# Mutating a minibinder against an AAA family ATPase

The target is an AAA family ATPase from an Anaerolineae bacterium, possibly a single domain of the full protein.

Target sequence: MKLVVLYGPPAAGKYTIAKAIAENLGYKLFHNHLTVDLLKNVFEFGSPGFFELSQTIRLLIFERATQQNVTGIVFTFVYEKDVDDNFVRKLIKTVTSNGGEIVFIQIDCEKDELLKRVTDESRKAFKKVRSQEGLLATLNTRNITSAIDFVDSYRIENTNLSVQDTVEKALEIIKAD

Starting binder, 66 residues: MTEEEKIQMRMELMKLLLAKYLGKNPPSDEEFYRRLREIREKFGMTPEELEKMRKATLEDMEELYQ

Backbone model:
Amino acid sequence: MKLVVLYGPPAAGKYTIAKAIAENLGYKLFHNHLTVDLLKNVFEFGSPGFFELSQTIRLLIFERATQQNVTGIVFTFVYEKDVDDNFVRKLIKTVTSNGGEIVFIQIDCEKDELLKRVTDESRKAFKKVRSQEGLLATLNTRNITSAIDFVDSYRIENTNLSVQDTVEKALEIIKAD
Amino acid sequence: MTEEEKIQMRMELMKLLLAKYLGKNPPSDEEFYRRLREIREKFGMTPEELEKMRKATLEDMEELYQ
Repeated sequence: MKLVVLYGPPAAGKYTIAKAIAENLGYKLFHNHLTVDLLKNVFEFGSPGFFELSQTIRLLIFERATQQNVTGIVFTFVYEKDVDDNFVRKLIKTVTSNGGEIVFIQIDCEKDELLKRVTDESRKAFKKVRSQEGLLATLNTRNITSAIDFVDSYRIENTNLSVQDTVEKALEIIKAD
Repeated sequence: MTEEEKIQMRMELMKLLLAKYLGKNPPSDEEFYRRLREIREKFGMTPEELEKMRKATLEDMEELYQ
């Protein structure tokens, strides 16, 4: 099993890129919000233990998928430096100890372009309303733009790339890894 | 509020909400509501405006899971 971790800040286009990668390779798409949406049927977002349970469910799914030789999964993720390091270390151990491979690809995008994209019509299609104020506050408060510095992470800077160009670069990386 | 003040207000709300929901040693409910009131007073918000901004800030935190 190959797990492709596509990570980067909100509004970088990770979902759309990940969907196209998964379709091209015949991989499964596991976007970050799937587990949150599942839990919100029972729990309020941010209730005690919510995020720990979300991470536990992800690890269980990837463990079983690796053991059962699922061909590949594209997983989208917003990495917060230090906060998510333990989860990423567990993810690596879970996949590799069960004979799987893992590829980390950072989608990086300049702050001004992220701010422009956050008001884009494609974001309205997910029925989420986001202000530039909220994104700025997030970027200024949380370290969500750093590369994962304890793995070999590939980087695609997509400020001036189309979705298709970004997907093509990602496919080259995944096929060569 | 100016745009700069709105950003600062959202940052202070986000820091408090992160401490409450993601922190190792979250504030008690009493301390949490006291800190919310301090933010409200600092930025001259009504209780209704604070609640709107608190919800918007929680949505910003949720967006990391898009």

The site includes a target helix carrying Glu133, Ala137, Thr138 and Thr141, followed by a loop with Arg142. Another stretch of the target contributes Asn32, His33, Lys40, Phe45 and Phe51. The binder meets these surfaces with its first and third helices.

Nothing here is measured in a lab: every structure and every outcome is a computer prediction. Each step mutates the best binder so far, called the parent, and is compared with it. Mutated residues always belong to the binder, and the partners they touch belong to the target.

## Step 1: Ile7 to Val, Arg10 to Leu, Gln66 to Arg

In the first helix, Ile7 rests on target Leu136 and Arg10 grazes the area around Glu133. Gln66, at the binder's tip, brushes His33. Is this variant predicted to bind worse than the parent?

No, better, and it becomes the parent. Val7 touches target Glu133, Leu136 and Ala137, while Leu10 settles against Glu133. Arg66 leans on His33, despite the like charge of Lys40 nearby. Compact nonpolar side chains may fit the target helix more snugly, though no single mutation can take the credit.

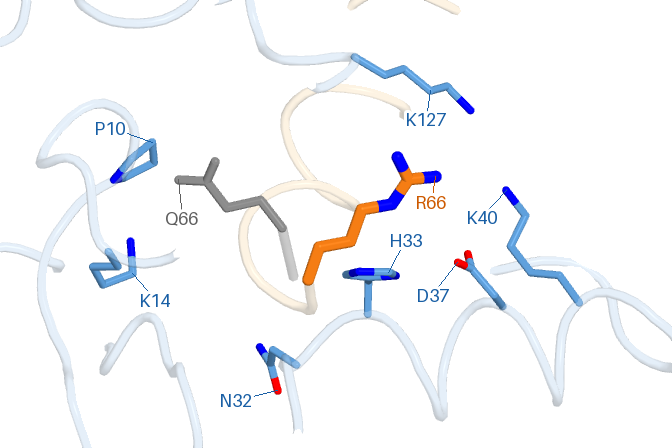
Gln66 to Arg, with the old side chain gray, the new one orange, and target residues including His33, Asp37 and Lys40 blue. Throughout, dashed lines are the polar contacts of just the one model drawn; the text counts only contacts that most of the models share.

## Step 2: Val7 to Ile, Glu62 to Lys, Leu64 to Lys

Val7 lies along the target helix. In the binder's third helix, Glu62 forms a salt bridge with target Lys40, and Leu64 nestles among Pro10, Val78 and Ile144. How is this variant expected to bind?

Far more weakly than the parent, with no reliable placement on the target. Ile7 only restores the starting residue, so the lysines are likelier culprits: one faces a like charge, and the other brings charge into a largely nonpolar pocket.

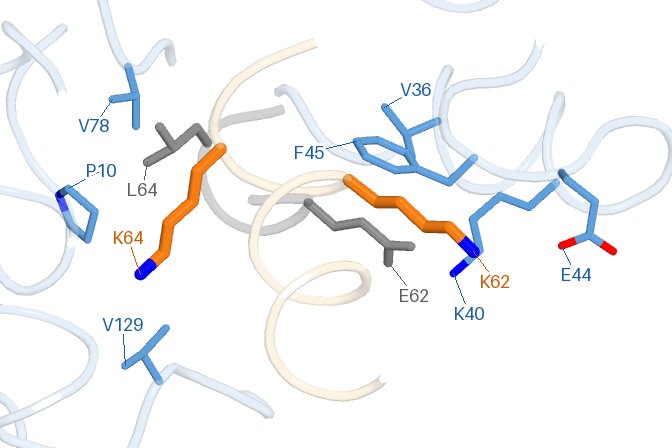
Leu64 to Lys and Glu62 to Lys, overlaid on the parent's pose near target Pro10, Lys40 and Val78.

## Step 3: Val7 to Ile, Leu10 to Tyr, Tyr65 to Phe

Val7 and Leu10 both touch target Glu133. Tyr65 sits against Val36, Phe45 and Phe51, with its backbone hydrogen-bonded to that of His33. What happens to predicted binding?

It gets much weaker, and the binder's position becomes uncertain. Phenylalanine keeps the ring and could keep the backbone bond, so the parent's contacts offer no clear explanation.

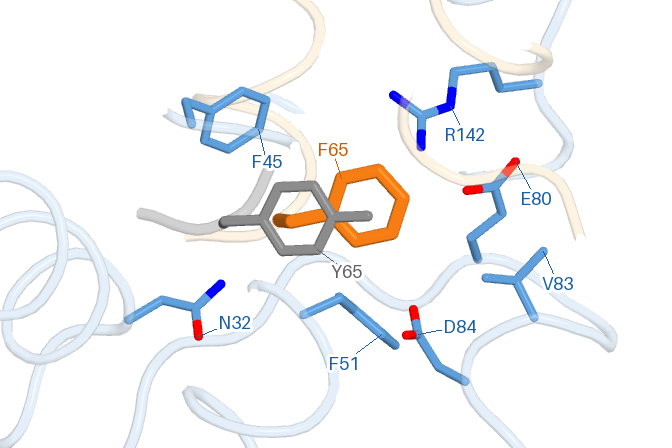
Tyr65 to Phe, overlaid on the parent's pose near target Asn32, Phe45 and Phe51.

## Step 4: Asp60 to Leu, Met61 to Ile, Leu64 to Val

All three sit in the third helix. Asp60 skims target Gly134 and Thr138, Met61 skims Phe45 and Arg142, and Leu64 occupies the pocket by Val78. Is the variant worse in the prediction?

Yes, far worse, and no dependable complex emerges. A lost charge and two newly branched backbone neighbors in the form of isoleucine and valine arrive together, so this step alone cannot separate their effects.

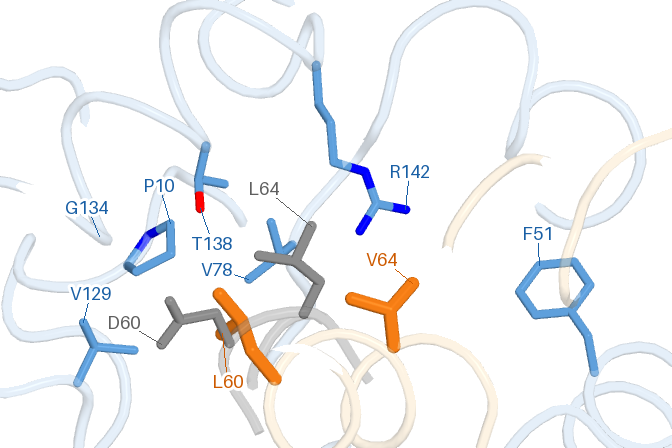
Leu64 to Val and Asp60 to Leu, overlaid on the parent's pose near target Val78, Gly134 and Arg142.

## Step 5: Met14 to Asn, Met61 to Val

Met14, in the first helix, spans target Thr138, Thr141 and Arg142. Met61 makes only glancing contact with Phe45 and Arg142. How does modelled binding compare with the parent's?

It is weaker. Asn14 reaches only Thr141, and Val61 stays as peripheral as the methionine. The short, polar asparagine probably leaves bare some surface that the long methionine covers.

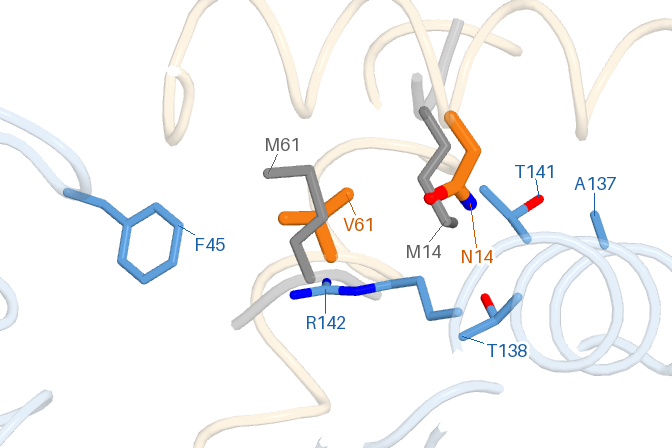
Met14 to Asn and Met61 to Val, with target Phe45, Thr138, Thr141 and Arg142.

## Step 6: Tyr21 to Phe, Glu63 to Tyr, Tyr65 to Phe

Tyr21 lies against target Gly46, Glu63 is at the fringe of Lys127 and Lys128, and Tyr65 meets Phe45 and Phe51. What do these mutations do to computed binding?

It falls sharply, leaving no trustworthy pose. Losing an acid near lysines could matter. Phe65 also appears in a second large loss, which casts suspicion on removing that hydroxyl without proving anything.

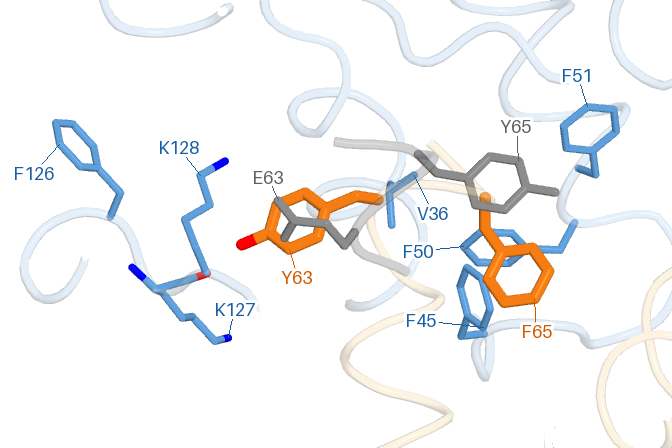
Tyr65 to Phe and Glu63 to Tyr, overlaid on the parent's pose near target Phe45, Phe51, Lys127 and Lys128.

## Step 7: Met11 to Ala, Tyr65 to Ser, Arg66 to Asn

Met11 covers target Ala137 and Asn140, Tyr65 lies against Phe45 and Phe51, and Arg66 touches His33. Is the smaller set of side chains predicted to bind worse?

Yes, much worse. Ala11 makes no lasting contact, and the binder's Met14 loses its partners too. Asn66 still meets target His33, but Ser65 offers just a backbone hydrogen bond to Asn32. Both helices give up nonpolar contact, which likely accounts for the drop.

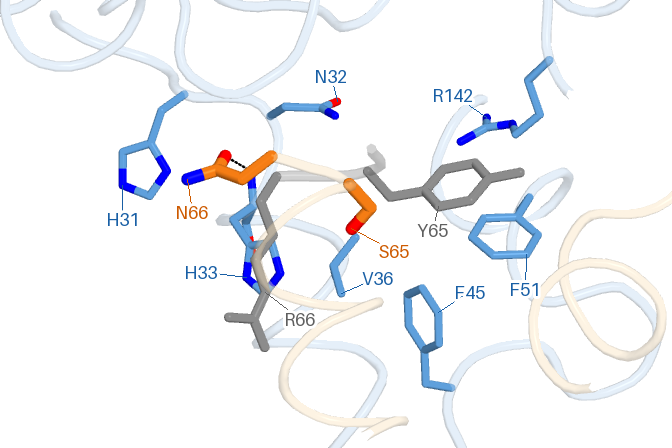
Arg66 to Asn and Tyr65 to Ser, with target Asn32, His33, Phe45 and Phe51.

## Step 8: Lys6 to Glu, Leu22 to Tyr, Glu62 to Tyr

Lys6 lies against target Glu133, Leu22 brushes Phe51 and Arg142, and Glu62 pairs with Lys40. How is this variant expected to bind?

Far more weakly than the parent, and its docking is unresolved. Glu6 would put acid beside acid, while Tyr62 cannot form the salt bridge. Either could contribute, as could the bulk of Tyr22.

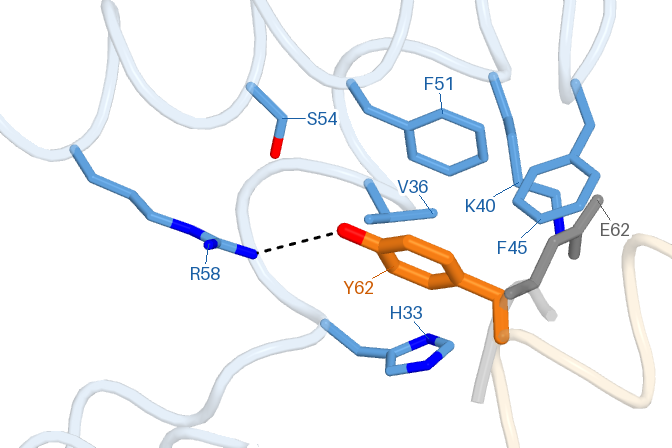
Glu62 to Tyr, with target Val36, Lys40 and Phe45.

## Step 9: Lys15 to Asp, Glu63 to Tyr, Tyr65 to Arg

Lys15 rests on target Thr141, Glu63 sits loosely by Lys127 and Lys128, and Tyr65 contacts Val36, Phe45 and Phe51. What happens to predicted binding?

It drops steeply, with no convincing arrangement of the pair. Arginine seems a poor match for the nonpolar patch that holds Tyr65, although the other two mutations also alter charge.

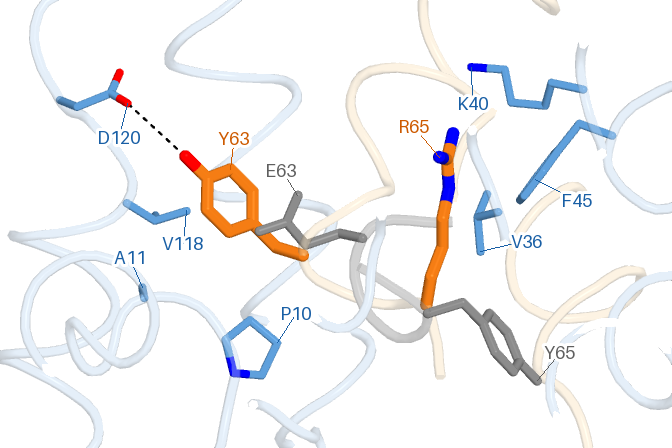
Tyr65 to Arg and Glu63 to Tyr, with target Val36, Lys40 and Phe45.

## Step 10: Leu10 to Tyr, Met61 to Val, Arg66 to Gln

Leu10 touches target Glu133, Met61 grazes Phe45 and Arg142, and Arg66 leans on His33. Does the prediction put this variant below the parent?

Yes, it is worse. Tyr10 hydrogen-bonds to the backbone of target Arg130, Gln66 makes a backbone bond to Asn32, and Val61 remains marginal. The binder also shifts, pulling Lys6 off Glu133 and Val7 off Leu136. The large ring may displace the first helix, costing more than the new bonds return.

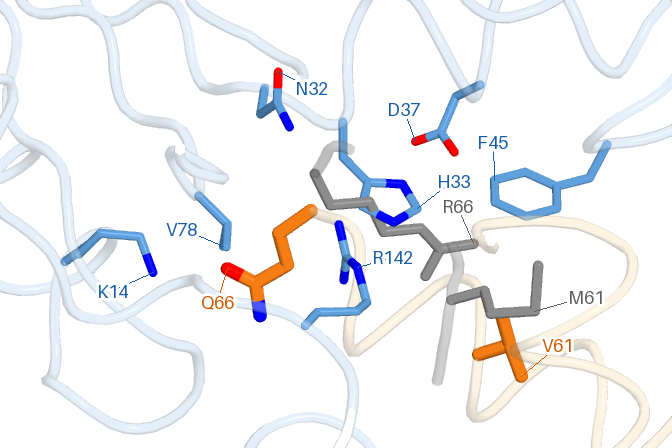
Arg66 to Gln and Met61 to Val, with target Asn32, His33, Phe45 and Arg142.

## Step 11: Met61 to Ile, Leu64 to Val

Met61 is only loosely near target Phe45 and Arg142, while Leu64 reaches Pro10, Val78, Thr138, Arg142 and Ile144. How does modelled binding compare with the parent's?

It is tighter, and this variant becomes the parent. Ile61 now sits against target Phe45, with a backbone hydrogen bond to Arg142. Val64 keeps Val78 and Arg142. The binder's Tyr65 gains a hydrogen bond to Arg142 but lets go of His33 and Val36. The pair probably seats the third helix better around that arginine.

Step 4 differs from this variant only by Asp60 to Leu, which singles out that mutation as the source of its large predicted loss.

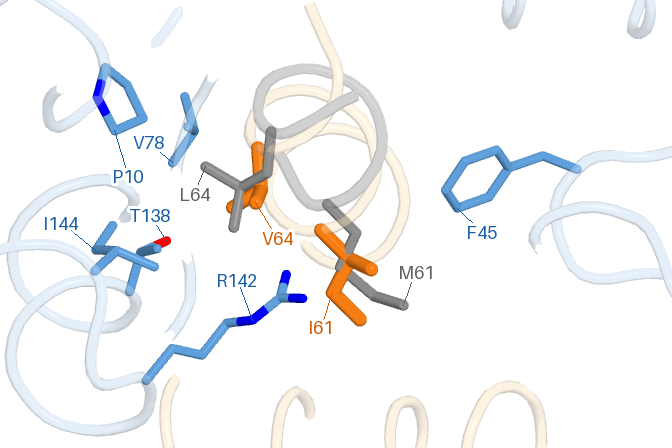
Leu64 to Val and Met61 to Ile, with target Phe45, Val78 and Arg142.

## Step 12: Met11 to Glu, Asp60 to Ile

Met11 covers target Ala137 and Asn140, and Asp60 now lies against Gly134. What do these mutations do to computed binding?

It becomes much weaker. Glu11 hydrogen-bonds to target Asn140 and Ile60 still touches Gly134, but the binder's Met14 loses Thr141 and its Glu63 slips off Arg130. Together with Leu60, this suggests that position 60 dislikes nonpolar bulk, though the charge at 11 may share the blame.

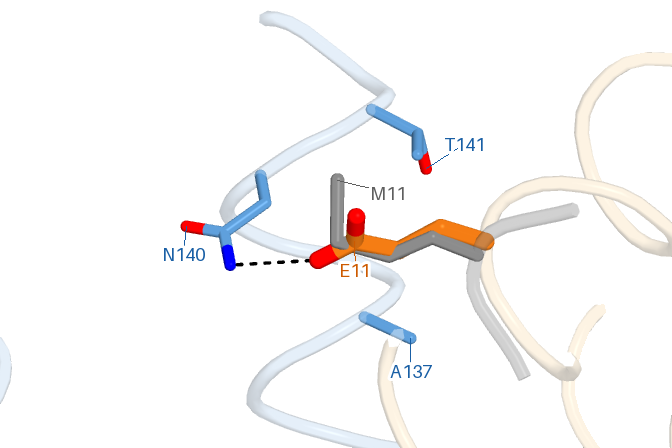
Met11 to Glu, with target Ala137, Asn140 and Thr141.

## Step 13: Glu3 to Ser, Leu10 to Ile, Leu22 to Met

Along the first helix, Glu3 sits near the like charge of target Glu133, Leu10 touches that same residue, and Leu22 meets Phe51. Is this variant predicted to bind worse?

No, better, and it takes over as the parent. Ser3 hydrogen-bonds to target Glu133, Ile10 adds Ala137, and Met22 keeps Phe51. The binder's Tyr65 also regains its backbone bond with His33. Trading repulsion for a hydrogen bond is a plausible reason, but it is not tested alone.

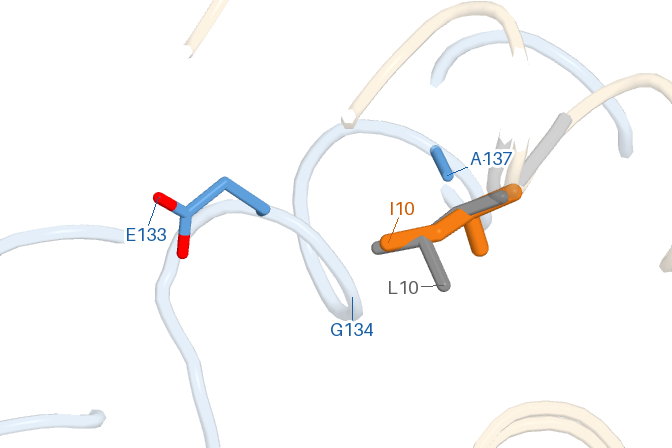
Leu10 to Ile, with target Glu133, Gly134 and Ala137.

## Step 14: Ile10 to Phe, Met11 to Ala, Asp60 to Glu

Ile10 and Met11 share target Ala137, also touching Glu133 and Asn140 respectively. Asp60 rests on Gly134. How is this variant expected to bind?

More weakly than the parent. Phe10 trades target Ala137 for Gly134, Ala11 hardly reaches the surface, and Glu60 keeps Gly134. Thinner coverage of Ala137 may explain the loss.

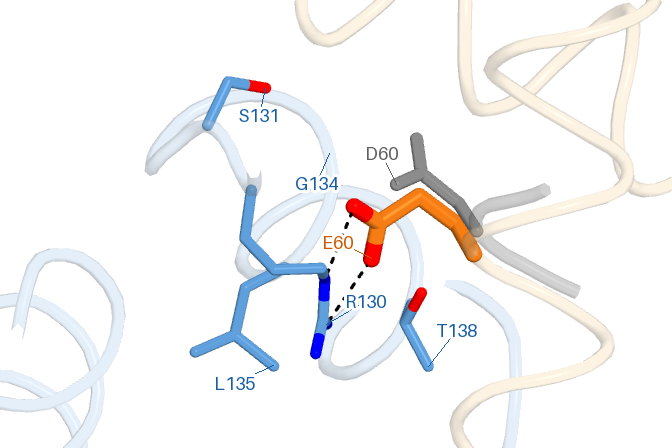
Asp60 to Glu, with target Arg130, Gly134 and Thr138.

## Step 15: Tyr21 to Lys, Glu63 to Leu, Val64 to Met

Tyr21 touches target Gly46, Glu63 now forms a salt bridge with Arg130, and Val64 sits against Val78 and Arg142. What happens to predicted binding?

It gets weaker. Lys21 keeps target Gly46, but Leu63 finds no stable partner, and Met64 leaves Val78 for Pro10 and Thr138. The binder's Ile61 and Tyr65 both lose their hydrogen bonds to Arg142. Those bonds and the missing salt bridge are likely costs.

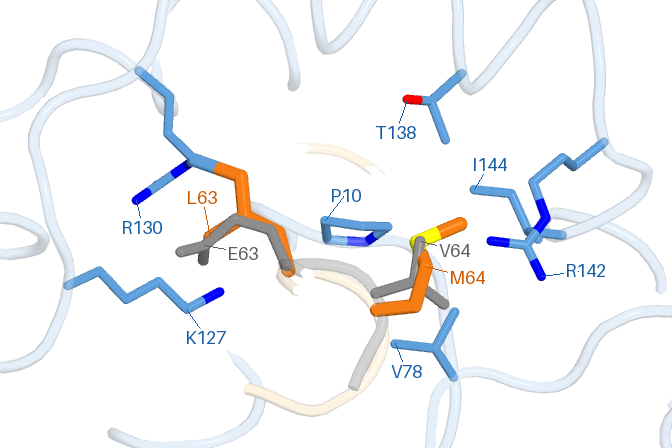
Val64 to Met and Glu63 to Leu, with target Val78, Arg130 and Arg142.

## Step 16: Met11 to Thr, Ile61 to Asp, Glu62 to Ala

Met11 covers target Ala137 and Asn140. Ile61 and Glu62 both touch Phe45, and Glu62 pairs with Lys40. Is the variant worse in the prediction?

Yes, by a wide margin, and it cannot be placed with any certainty. Asp61 would set a charge against an aromatic ring, Ala62 gives up the salt bridge, and Thr11 has less reach. Each could contribute.

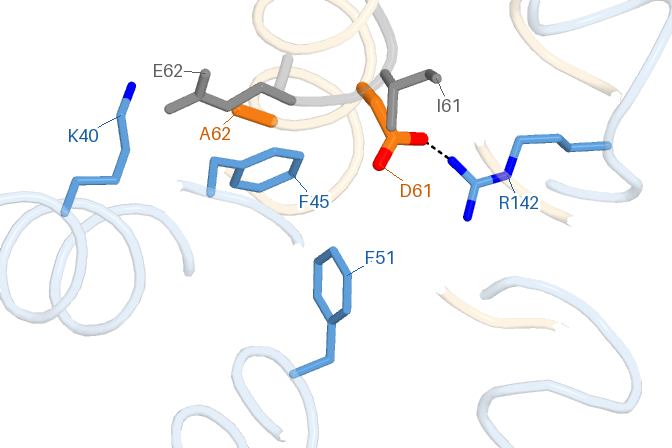
Glu62 to Ala and Ile61 to Asp, with target Lys40, Phe45 and Arg142.

## Step 17: Lys6 to Gly, Met14 to Val, Leu18 to Phe

Lys6 touches target Glu133, Met14 spans Ala137, Thr138 and Thr141, and Leu18 rests on Arg142. How does modelled binding compare with the parent's?

It is far weaker, with no well-defined pose. Glycine may loosen the binder's first helix, valine may fall short as Asn14 does, and phenylalanine may crowd the target's arginine.

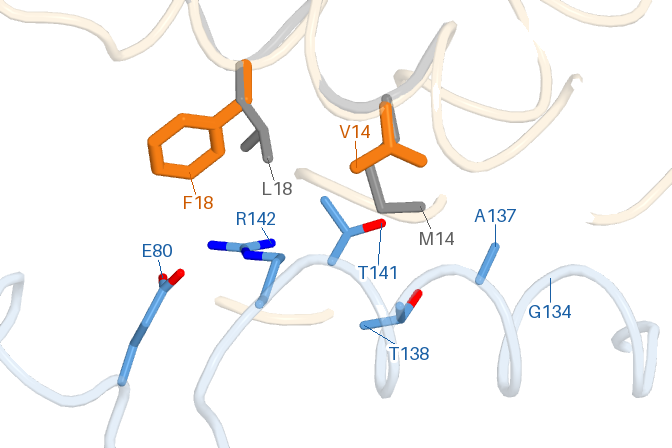
Met14 to Val and Leu18 to Phe, overlaid on the parent's pose near target Thr138, Thr141 and Arg142.

## The final design

The best design is the step 13 variant, which carries the mutations of steps 1, 11 and 13: Ser3, Val7, Ile10, Met22, Ile61, Val64 and Arg66. It is predicted to bind far better than the start, with a confidently modelled interface in which Arg66 also forms a salt bridge with target Asp37.

Final sequence: MTSEEKVQMIMELMKLLLAKYMGKNPPSDEEFYRRLREIREKFGMTPEELEKMRKATLEDIEEVYR

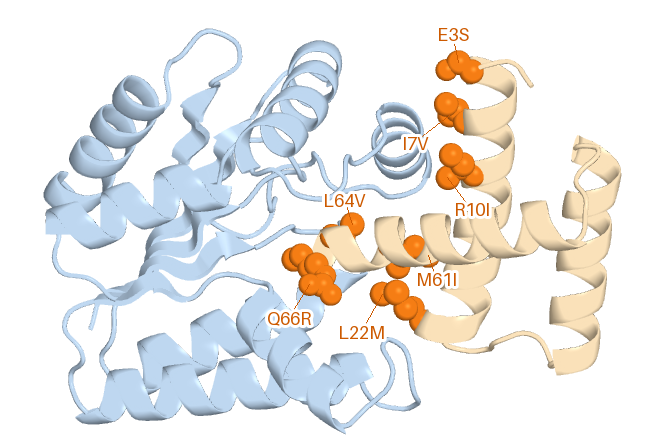
The whole final complex, with the target pale blue, the binder pale orange, and side chains that differ from the start as orange spheres.

## What this target wants

Since the mutations come in groups, most of these preferences are inferences. On the binder's first helix, the predictions favor compact nonpolar residues at 7 and 10 and long methionines at 11 and 14, covering the target from Glu133 to Thr141. Near target Glu133, they favor a small hydrogen-bonding residue at 3 and lysine at 6.

On the third helix, they favor Ile61 against target Phe45, Val64 against Val78, and Tyr65 against Phe45 and Phe51, all gathered around Arg142. Glutamates at 62 and 63 complement target Lys40 and Arg130, and aspartate suits position 60.

The predictions disfavor acids facing target Glu133, aromatic rings at binder position 10, shorter side chains at 11 and 14, charges at 61 and 64, and replacing Glu62, Glu63 or Tyr65. The best-isolated warning is against leucine at 60, even though the aspartate there makes so little contact.